Designing a nanobody against a Legionella phage-related protein

The target is a phage-related protein from Legionella, possibly one domain of it: MYLRKILTAVFYRKPNGIEPVRAWLKLLSKSDKKIIGEDIREVEYHWPIGMPKVKYLDKKLWEVRSDVTENKTARIFFTTDKNNMILLHGLFKKSRKTPPKDLEIAHERKDNALKSGGG

The starting nanobody, numbered sequentially along its chain, is: EVQLQASGGGLVQAGGSLRLSCAASGSINDFTWWAWYRQSPGKERELVAKSNGDSTYYADSVKGRFTISNDAAKNTVDLQMNSLKPEDTAVYYCNALIFYKDGDDGTQYNVWGQGTQVTVSS

Backbone model:
Amino acid sequence: MYLRKILTAVFYRKPNGIEPVRAWLKLLSKSDKKIIGEDIREVEYHWPIGMPKVKYLDKKLWEVRSDVTENKTARIFFTTDKNNMILLHGLFKKSRKTPPKDLEIAHERKDNALKSGGG
Amino acid sequence: EVQLQASGGGLVQAGGSLRLSCAASGSINDFTWWAWYRQSPGKERELVAKSNGDSTYYADSVKGRFTISNDAAKNTVDLQMNSLKPEDTAVYYCNALIFYKDGDDGTQYNVWGQGTQVTVSS
Repeated sequence: MYLRKILTAVFYRKPNGIEPVRAWLKLLSKSDKKIIGEDIREVEYHWPIGMPKVKYLDKKLWEVRSDVTENKTARIFFTTDKNNMILLHGLFKKSRKTPPKDLEIAHERKDNALKSGGG
Repeated sequence: EVQLQASGGGLVQAGGSLRLSCAASGSINDFTWWAWYRQSPGKERELVAKSNGDSTYYADSVKGRFTISNDAAKNTVDLQMNSLKPEDTAVYYCNALIFYKDGDDGTQYNVWGQGTQVTVSS
């Protein structure tokens, strides 16, 4: 295991102060949060990573995938900016394809995050 | 198929400089991450630097001394190594992680070059 993070996970924050992924994670069981946290940590230490753990979706848009309890797959969209892994949107999905609405949300939040951070 | 060729290694005195170069043959895209890793005898291979042109990451042990740069037109990635220390002695490997959007899912190829020896004498 590497001794130093390559990225640091941070939560995307809306203008109104809400952090959607943090709020979504609070709804999950301790077991599911632990699994997701470990997978996020893997991305933090080994970035960049590809399938099966991380799916490349589009320029600057990625999805980390966690097989959690009860045969569910958690999917968390993220972008990177400098040394930050910005967590944009989270959902559970049973299909391989990213649903169009969730992809639109993730892209909008990515653009907002990169505009604010990149200036 | 992509192949990587690393060059520029050699023997240098402490405090000196070397420039490593890695050339790719074959198709490289805008979604490629380049990296340099190094490995000393009896140790695990460790990351030195990574870059995709927009974002760049360095190991703490080389930060401020080493600079990774890539040239998409030439299909190369270089590692400029300044203020070299005996601890930098290792075999250096270049790496390309190439991401594709293919069909419904993303995919990737992970390509390694042959190592090039860097020896820093005290």

Every structure and outcome here is a computed prediction, and none comes from an experiment.

The starting nanobody is the first reference, the design to beat. The first candidate puts tyrosine in place of Lys101 and alanine in place of Asp105, both in the binder's CDR3 loop, and is computed to be strongly unfavorable. In the reference, Lys101 only grazes the target's Tyr56, Leu57 and Asp58, and Asp105 grazes its Lys55. The candidate cannot be placed reliably on the target. Both charges may complement their neighbors, but such light contacts hardly explain so large a loss.

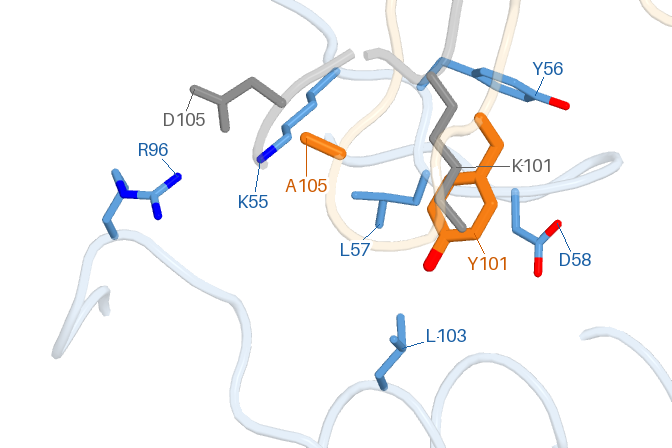
Tyrosine in place of Lys101 and alanine in place of Asp105 near target Lys55 to Asp58, with old side chains gray, new ones orange and target residues blue. Only one of the repeated predictions is pictured each time, with dashes for its possible hydrogen bonds; some don't hold up in repeat predictions, and the text doesn't count them.

The next candidate has aspartate in place of Lys50 and leucine in place of Asp54 in CDR2, with threonine in place of Gln108 in CDR3. These substitutions are expected to hurt badly, and no dependable binding mode emerges. Lys50 and Gln108 normally hydrogen-bond to the target backbone at Trp47 and Met51, respectively, and Asp54 forms a salt bridge with target Lys60. Shorter side chains may not reach those backbone partners, and leucine cannot pair with a charge.

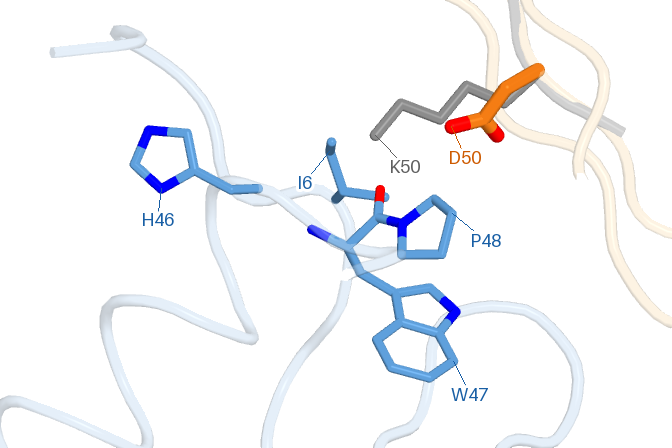
Aspartate in place of Lys50, overlaid on the reference pose, near target His46, Trp47 and Pro48.

Asparagine in place of Tyr57 in CDR2, together with histidine in place of Phe99 in CDR3, is computed to be very unfavorable. The binder's Tyr57 rests on target Ile6 and hydrogen-bonds to the backbone of Lys82, while Phe99 fills a largely nonpolar patch formed by target Pro48, Ile49, Gly50, Tyr56 and Trp62. The candidate's position is uncertain. Smaller, more polar side chains plausibly suit these surfaces poorly, though the blame cannot be divided.

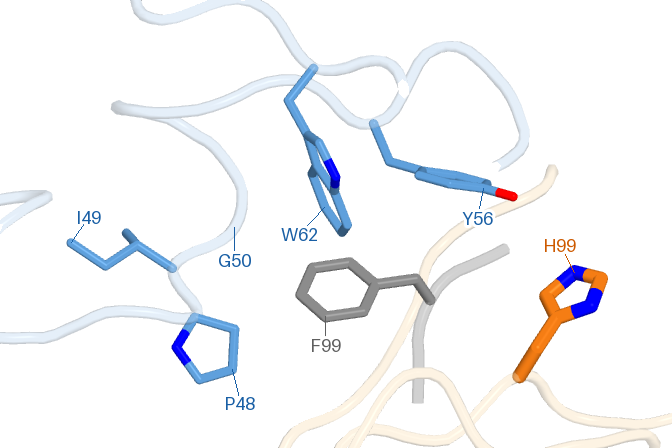
Histidine in place of Phe99, overlaid on the reference pose, among target Pro48, Ile49, Gly50, Tyr56 and Trp62.

Histidine in place of Gly106, alone in CDR3, is expected to hurt. The glycine just brushes target Met51, Lys55 and Tyr56, and with histidine the complex is no longer modelled convincingly. Glycine takes little room and permits unusual backbone angles, so a ring here may crowd the target or reshape the loop.

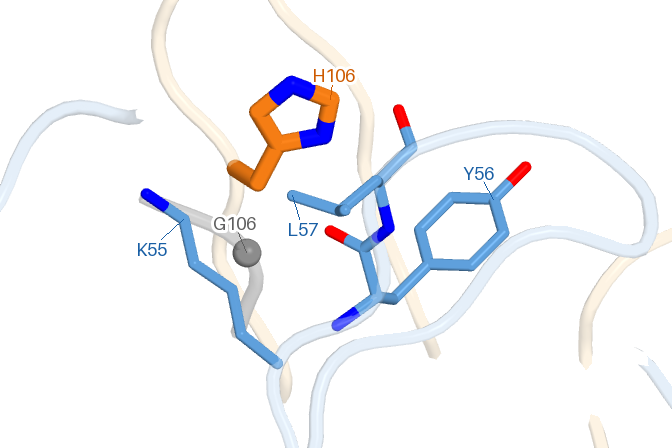
Histidine in place of Gly106 beside target Lys55, Tyr56 and Leu57.

Now take glutamate in place of Phe31 in CDR1, with phenylalanine in place of Ser55 and leucine in place of Thr56 in CDR2. The combination is computed to be favorable. Glu31 keeps the old contact with target Tyr56, reaches Lys59 and hydrogen-bonds to the backbone of Lys60, a sensible setting for an acid. Where serine merely skimmed target Lys82, Phe55 lies against Ile6, Leu7, Lys82 and Asn83, probably burying more nonpolar surface. Leu56 lightly meets target Asn83, where threonine had no steady partner. The credit cannot be split, and all three substitutions pass into the new reference.

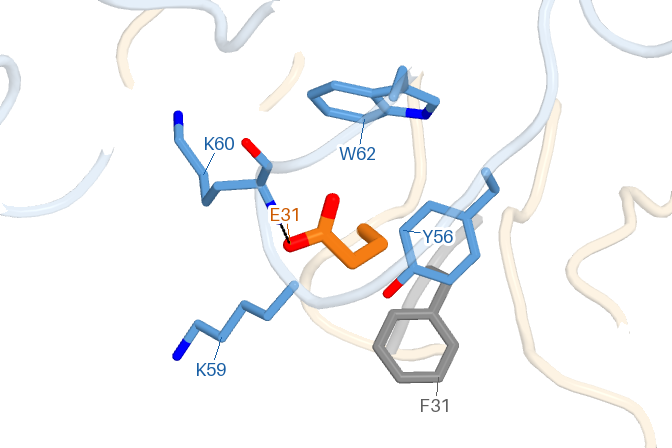
Glutamate in place of Phe31 near target Tyr56, Lys59, Lys60 and Trp62.

Histidine in place of Phe99, paired with tryptophan in place of Tyr100 in CDR3, is expected to hurt severely. No trustworthy pose results. The binder's Tyr100 has only a glancing contact with target Tyr56, whereas Phe99 is surrounded by target Trp47, Pro48, Ile49, Tyr56 and Trp62. Histidine at 99 again accompanies a large loss, making its polar ring the likelier cause, though it is not tested alone.

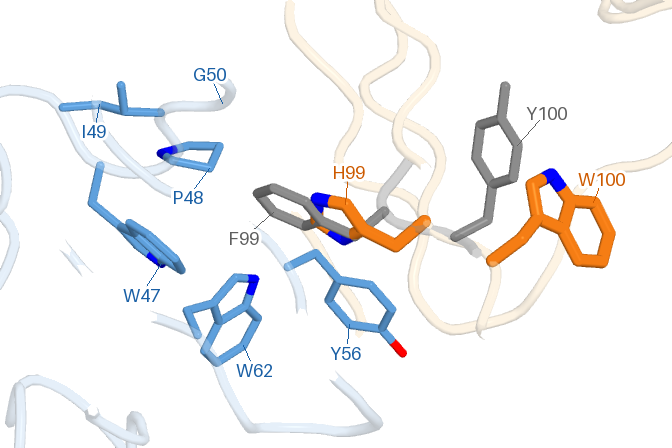
Histidine in place of Phe99 and tryptophan in place of Tyr100 near target Trp47 to Gly50, Tyr56 and Trp62.

A candidate with asparagine in place of Glu31, threonine in place of Leu56 and asparagine in place of Gly106 is computed to be unfavorable. Asn31 retains target Tyr56 but lets go of Lys59 and Lys60, and Thr56 loses the light touch on target Asn83. Asn106 gains contact with target Lys55 and Tyr56, including a hydrogen bond to the Tyr56 backbone. A new hydrogen bond evidently does not guarantee a better design.

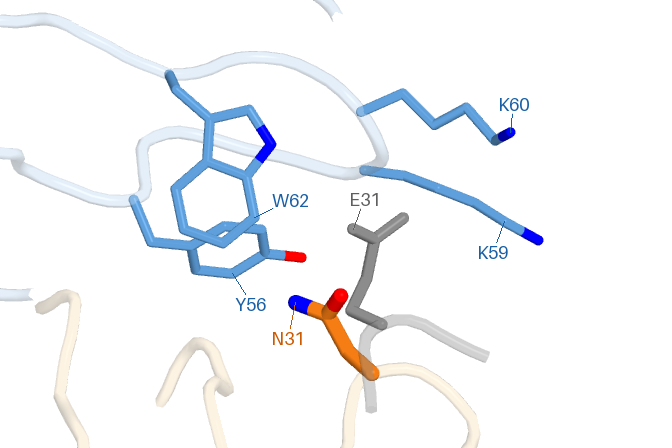
Asparagine in place of Glu31 near target Tyr56, Lys59, Lys60 and Trp62.

Phenylalanine in place of Trp33, a single substitution in CDR1, is expected to help. Both rings sit against target Trp47 and Pro48, but phenylalanine exchanges Thr80 for Trp62. The binder's Glu31 also reaches target Trp62, and its Asp54 gains a hydrogen bond to the target's Lys82 backbone, although Phe99 loses Trp47. The smaller ring may let neighboring residues settle closer. This candidate becomes the reference.

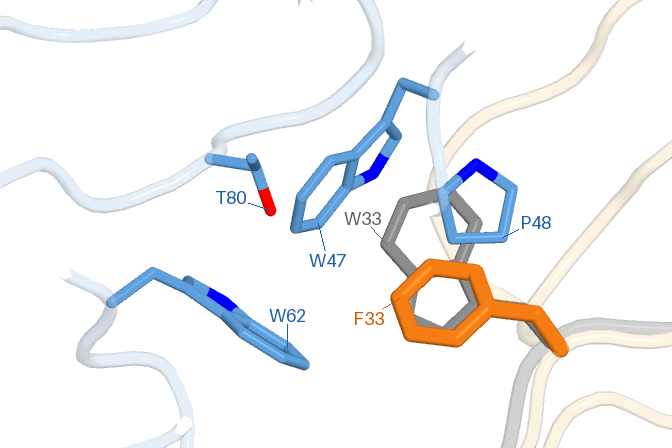
Phenylalanine in place of Trp33 among target Trp47, Pro48, Trp62 and Thr80.

With leucine in place of Ile28 in CDR1 and valine in place of Tyr57 in CDR2, the result is computed to be favorable. Position 28 has no steady target contact before or after. Val57 keeps target Ile6 while giving up the tyrosine's contact with Arg4, and the binder's Phe55 regains a lapsed contact with target Leu7. A compact nonpolar side chain seems sufficient beside Ile6, but the contacts do not fully explain the gain. Both substitutions join the reference.

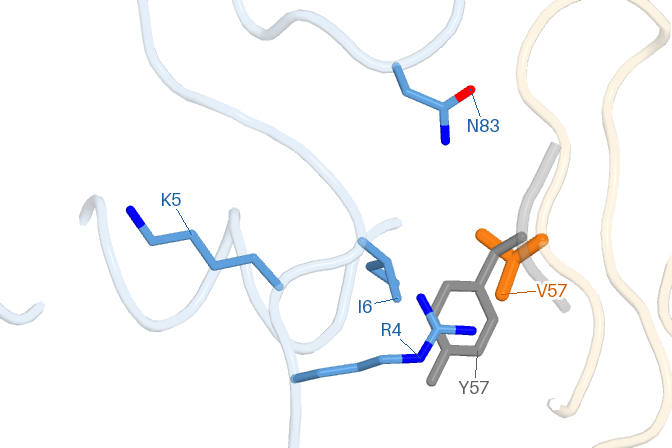
Valine in place of Tyr57 near target Arg4, Lys5, Ile6 and Asn83.

Tyrosine in place of Asp54, arginine in place of Leu56 and tryptophan in place of Phe99 are together expected to hurt greatly. The model finds no secure placement. Tyrosine cannot keep the salt bridge to target Lys60, and arginine brings positive charge near a lysine-rich surface, at a position whose backbone now hydrogen-bonds to target Asn83. Tryptophan may also be too large for the patch that Phe99 fills.

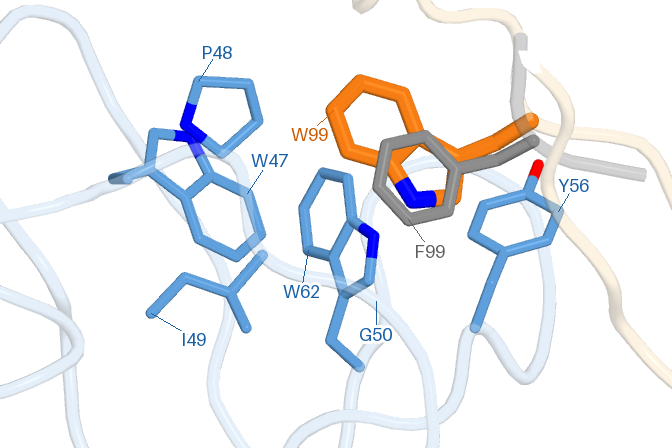
Tryptophan in place of Phe99 among target Trp47 to Gly50, Tyr56 and Trp62.

On its own, isoleucine in place of Gln108 is computed to be unfavorable. Glutamine lies along target Gly50 and Met51 and hydrogen-bonds to the Met51 backbone. Isoleucine has no polar tip and only skims Ile49 and Gly50. The binder's Asp104 also loses its salt bridge with target Lys97, suggesting that the glutamine helps hold CDR3 in position.

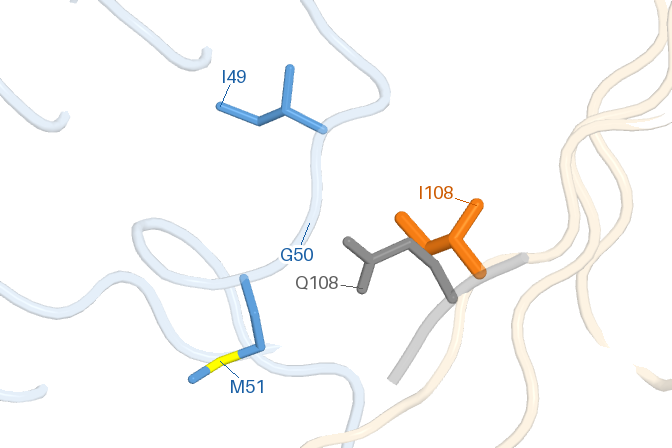
Isoleucine in place of Gln108 beside target Ile49, Gly50 and Met51.

Methionine in place of Leu97 with tryptophan in place of Gln108, both in CDR3, is expected to hurt a great deal. Methionine keeps leucine's contact with target Pro48. Tryptophan also turns to Pro48, abandoning Gly50 and the Met51 hydrogen bond. Over in CDR1, Asp30 and Glu31 lose contact with target Lys59, so the added bulk may shift the whole binder.

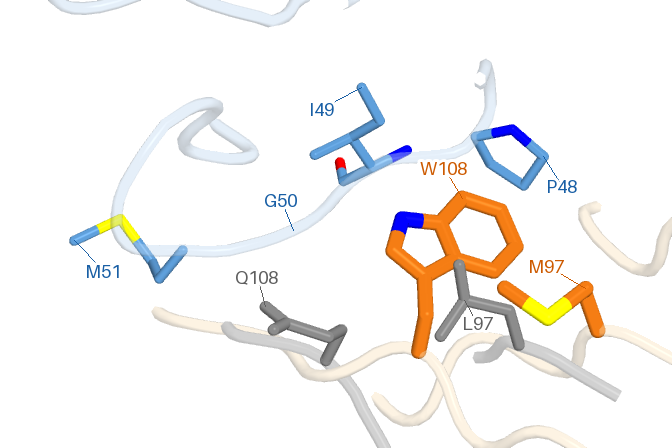
Tryptophan in place of Gln108 and methionine in place of Leu97 beside target Pro48 to Met51.

Lysine in place of Asp30 and arginine in place of Glu31 reverse two CDR1 charges, a change computed to be strongly unfavorable. The salt bridge from position 30 to target Lys59 disappears, and Arg31 keeps only target Tyr56, losing Lys59, Lys60 and Trp62. The binder's Asp54 also parts from target Lys60, and a new salt bridge from its Lys101 to target Asp58 does not compensate. Repulsion from the target's lysines is the natural inference.

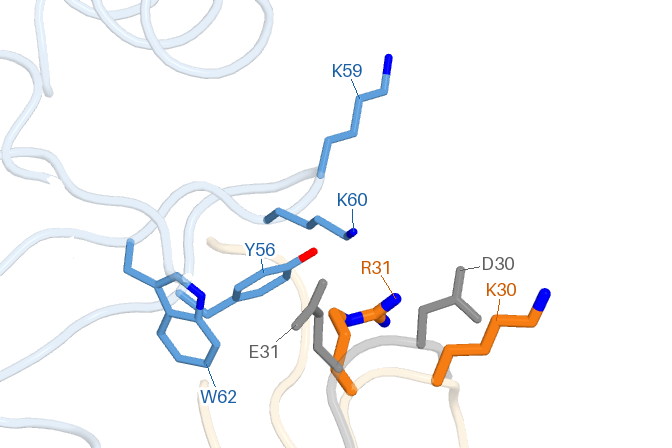
Arginine in place of Glu31 and lysine in place of Asp30 near target Tyr56, Lys59, Lys60 and Trp62.

Another candidate carries threonine in place of Glu31, arginine in place of Tyr100 and arginine in place of Gln108. It is expected to hurt. Thr31 holds only target Tyr56, which position 100 still merely brushes, and Arg108 lacks the hydrogen bond to target Met51. The binder's Asp104 gains bonds to target Lys55 and Arg96, but the salt bridges to Lys59 and Lys60 vanish. Those lysines again appear to prefer an acidic partner.

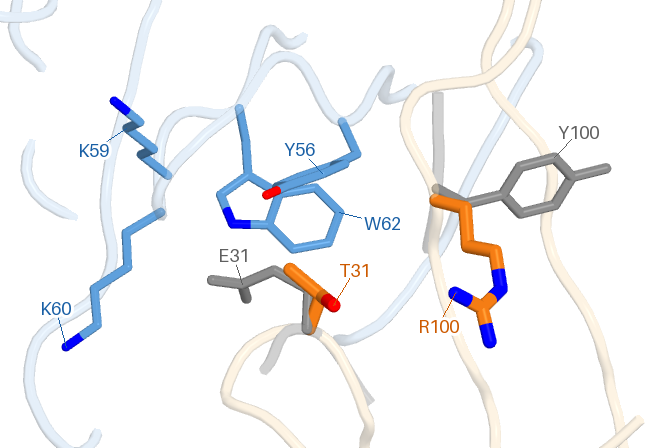
Threonine in place of Glu31 and arginine in place of Tyr100 near target Tyr56, Lys59, Lys60 and Trp62.

Tyrosine in place of Phe33 with glycine in place of Asp54 is computed to be about neutral, so the reference stands. Tyr33 keeps target Trp47 and Pro48 and adds a hydrogen bond to Trp47, but loses Trp62. Glycine gives up the bonds to target Lys60 and Lys82, yet also removes a negative charge close to target Asp81. Gains and losses may cancel, and Asp54 appears dispensable in this setting.

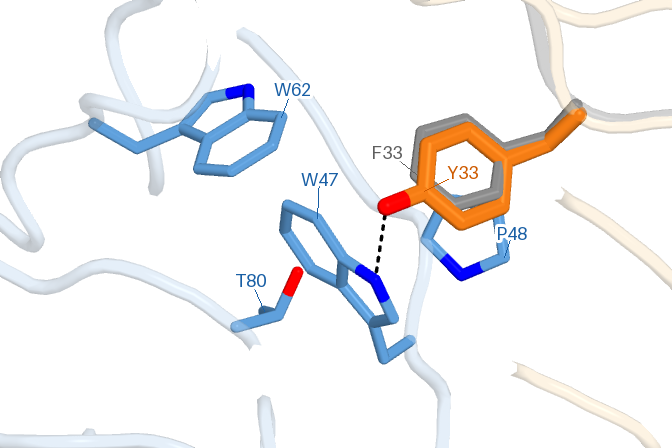
Tyrosine in place of Phe33 among target Trp47, Pro48, Trp62 and Thr80.

Glutamine in place of Phe33, arginine in place of Phe99 and tyrosine in place of Asp104 are computed to be highly unfavorable, leaving the binding mode unresolved. Both phenylalanines normally cover target Pro48 and Trp62, and polar replacements would be costly to bury there. Tyrosine also removes the acid that pairs with target Lys97.

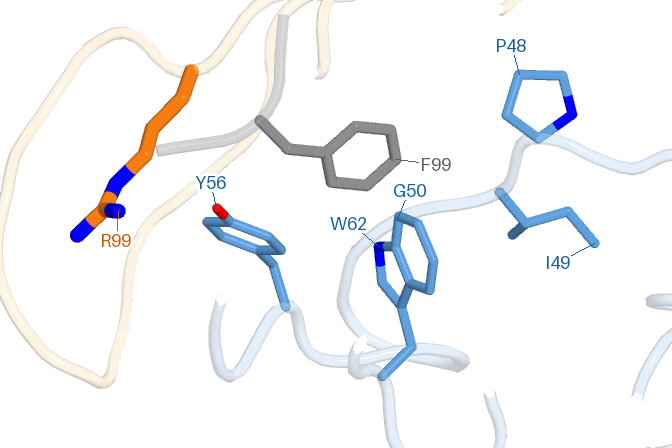
Arginine in place of Phe99, overlaid on the reference pose, among target Pro48, Ile49, Gly50, Tyr56 and Trp62.

Alanine in place of Leu56, with nothing else changed, is expected to hurt. The hydrogen bond from this residue's backbone to target Asn83 is lost, as are the contacts of the binder's Asp54 with target Lys82. Alanine has the same backbone groups, so leucine's side chain probably acts indirectly by positioning CDR2.

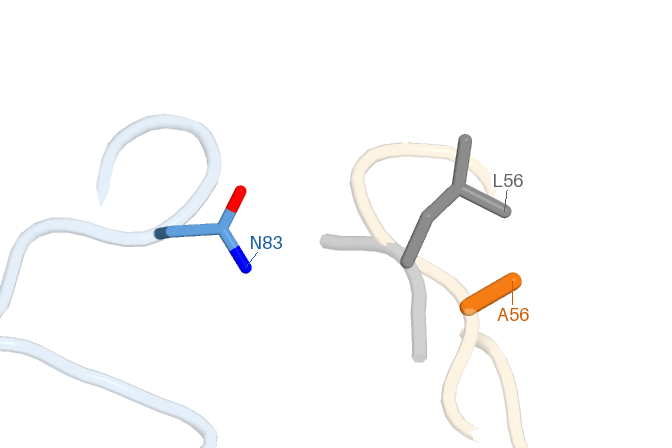
Alanine in place of Leu56 near target Asn83.

Tryptophan in place of Glu31, glutamate in place of Phe33 and methionine in place of Phe55 are expected to hurt sharply. The candidate has no reliable pose. It removes the acid beside target Lys59 and Lys60, puts a charge against Trp47, Pro48 and Trp62, and trades the ring on target Ile6, Leu7, Trp47 and Asn83 for a flexible chain. Any of these could contribute.

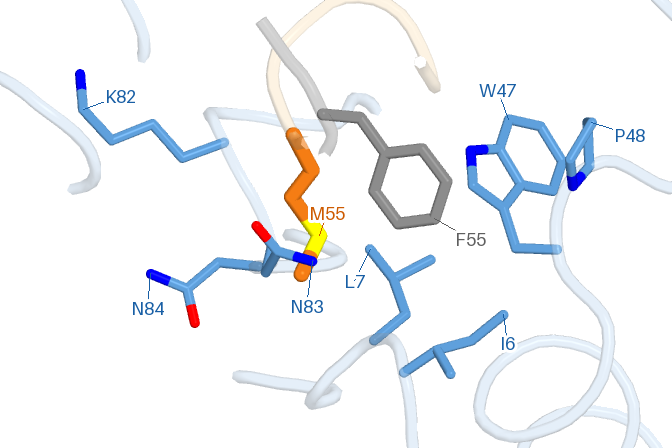
Methionine in place of Phe55, overlaid on the reference pose, near target Ile6, Leu7, Trp47, Pro48 and Lys82 to Asn84.

The best design is therefore the reference carrying Leu28, Glu31, Phe33, Phe55, Leu56 and Val57. It is computed to be far more favorable than the start, with a confidently modelled interface.

Its sequence is: EVQLQASGGGLVQAGGSLRLSCAASGSLNDETFWAWYRQSPGKERELVAKSNGDFLVYADSVKGRFTISNDAAKNTVDLQMNSLKPEDTAVYYCNALIFYKDGDDGTQYNVWGQGTQVTVSS

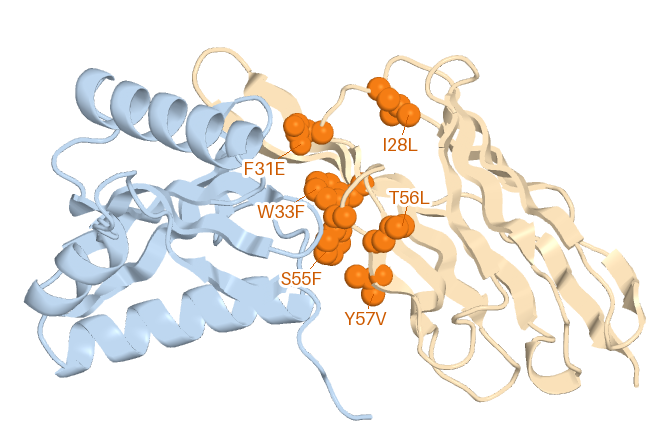
The final complex, with the target pale blue, the binder pale orange and side chains that differ from the start shown as orange spheres.

The predictions favor a nonpolar center on the target's Trp47, Pro48, Ile49, Tyr56 and Trp62, covered by the binder's Phe33, Leu97 and Phe99. At position 33, phenylalanine is preferred to tryptophan, and tyrosine appears tolerable. Every candidate that replaces Phe99 fares much worse, though each carries other substitutions too. A second patch, around target Ile6 and Leu7, suits Phe55 and a compact Val57, with Leu56 apparently supporting their loop.

Around that center, the predictions favor acids facing the target's basic residues: Asp30 and Glu31 by Lys59 and Lys60, Asp104 by Lys97, and the framework's Asp60 by Arg4. They also favor long polar side chains, Lys50 and Gln108, that reach the target backbone at Trp47 and Met51. They disfavor positive charge at binder positions 30 and 31, charged or strongly polar groups in the nonpolar center, added bulk at 106, and giving up the glutamine at 108.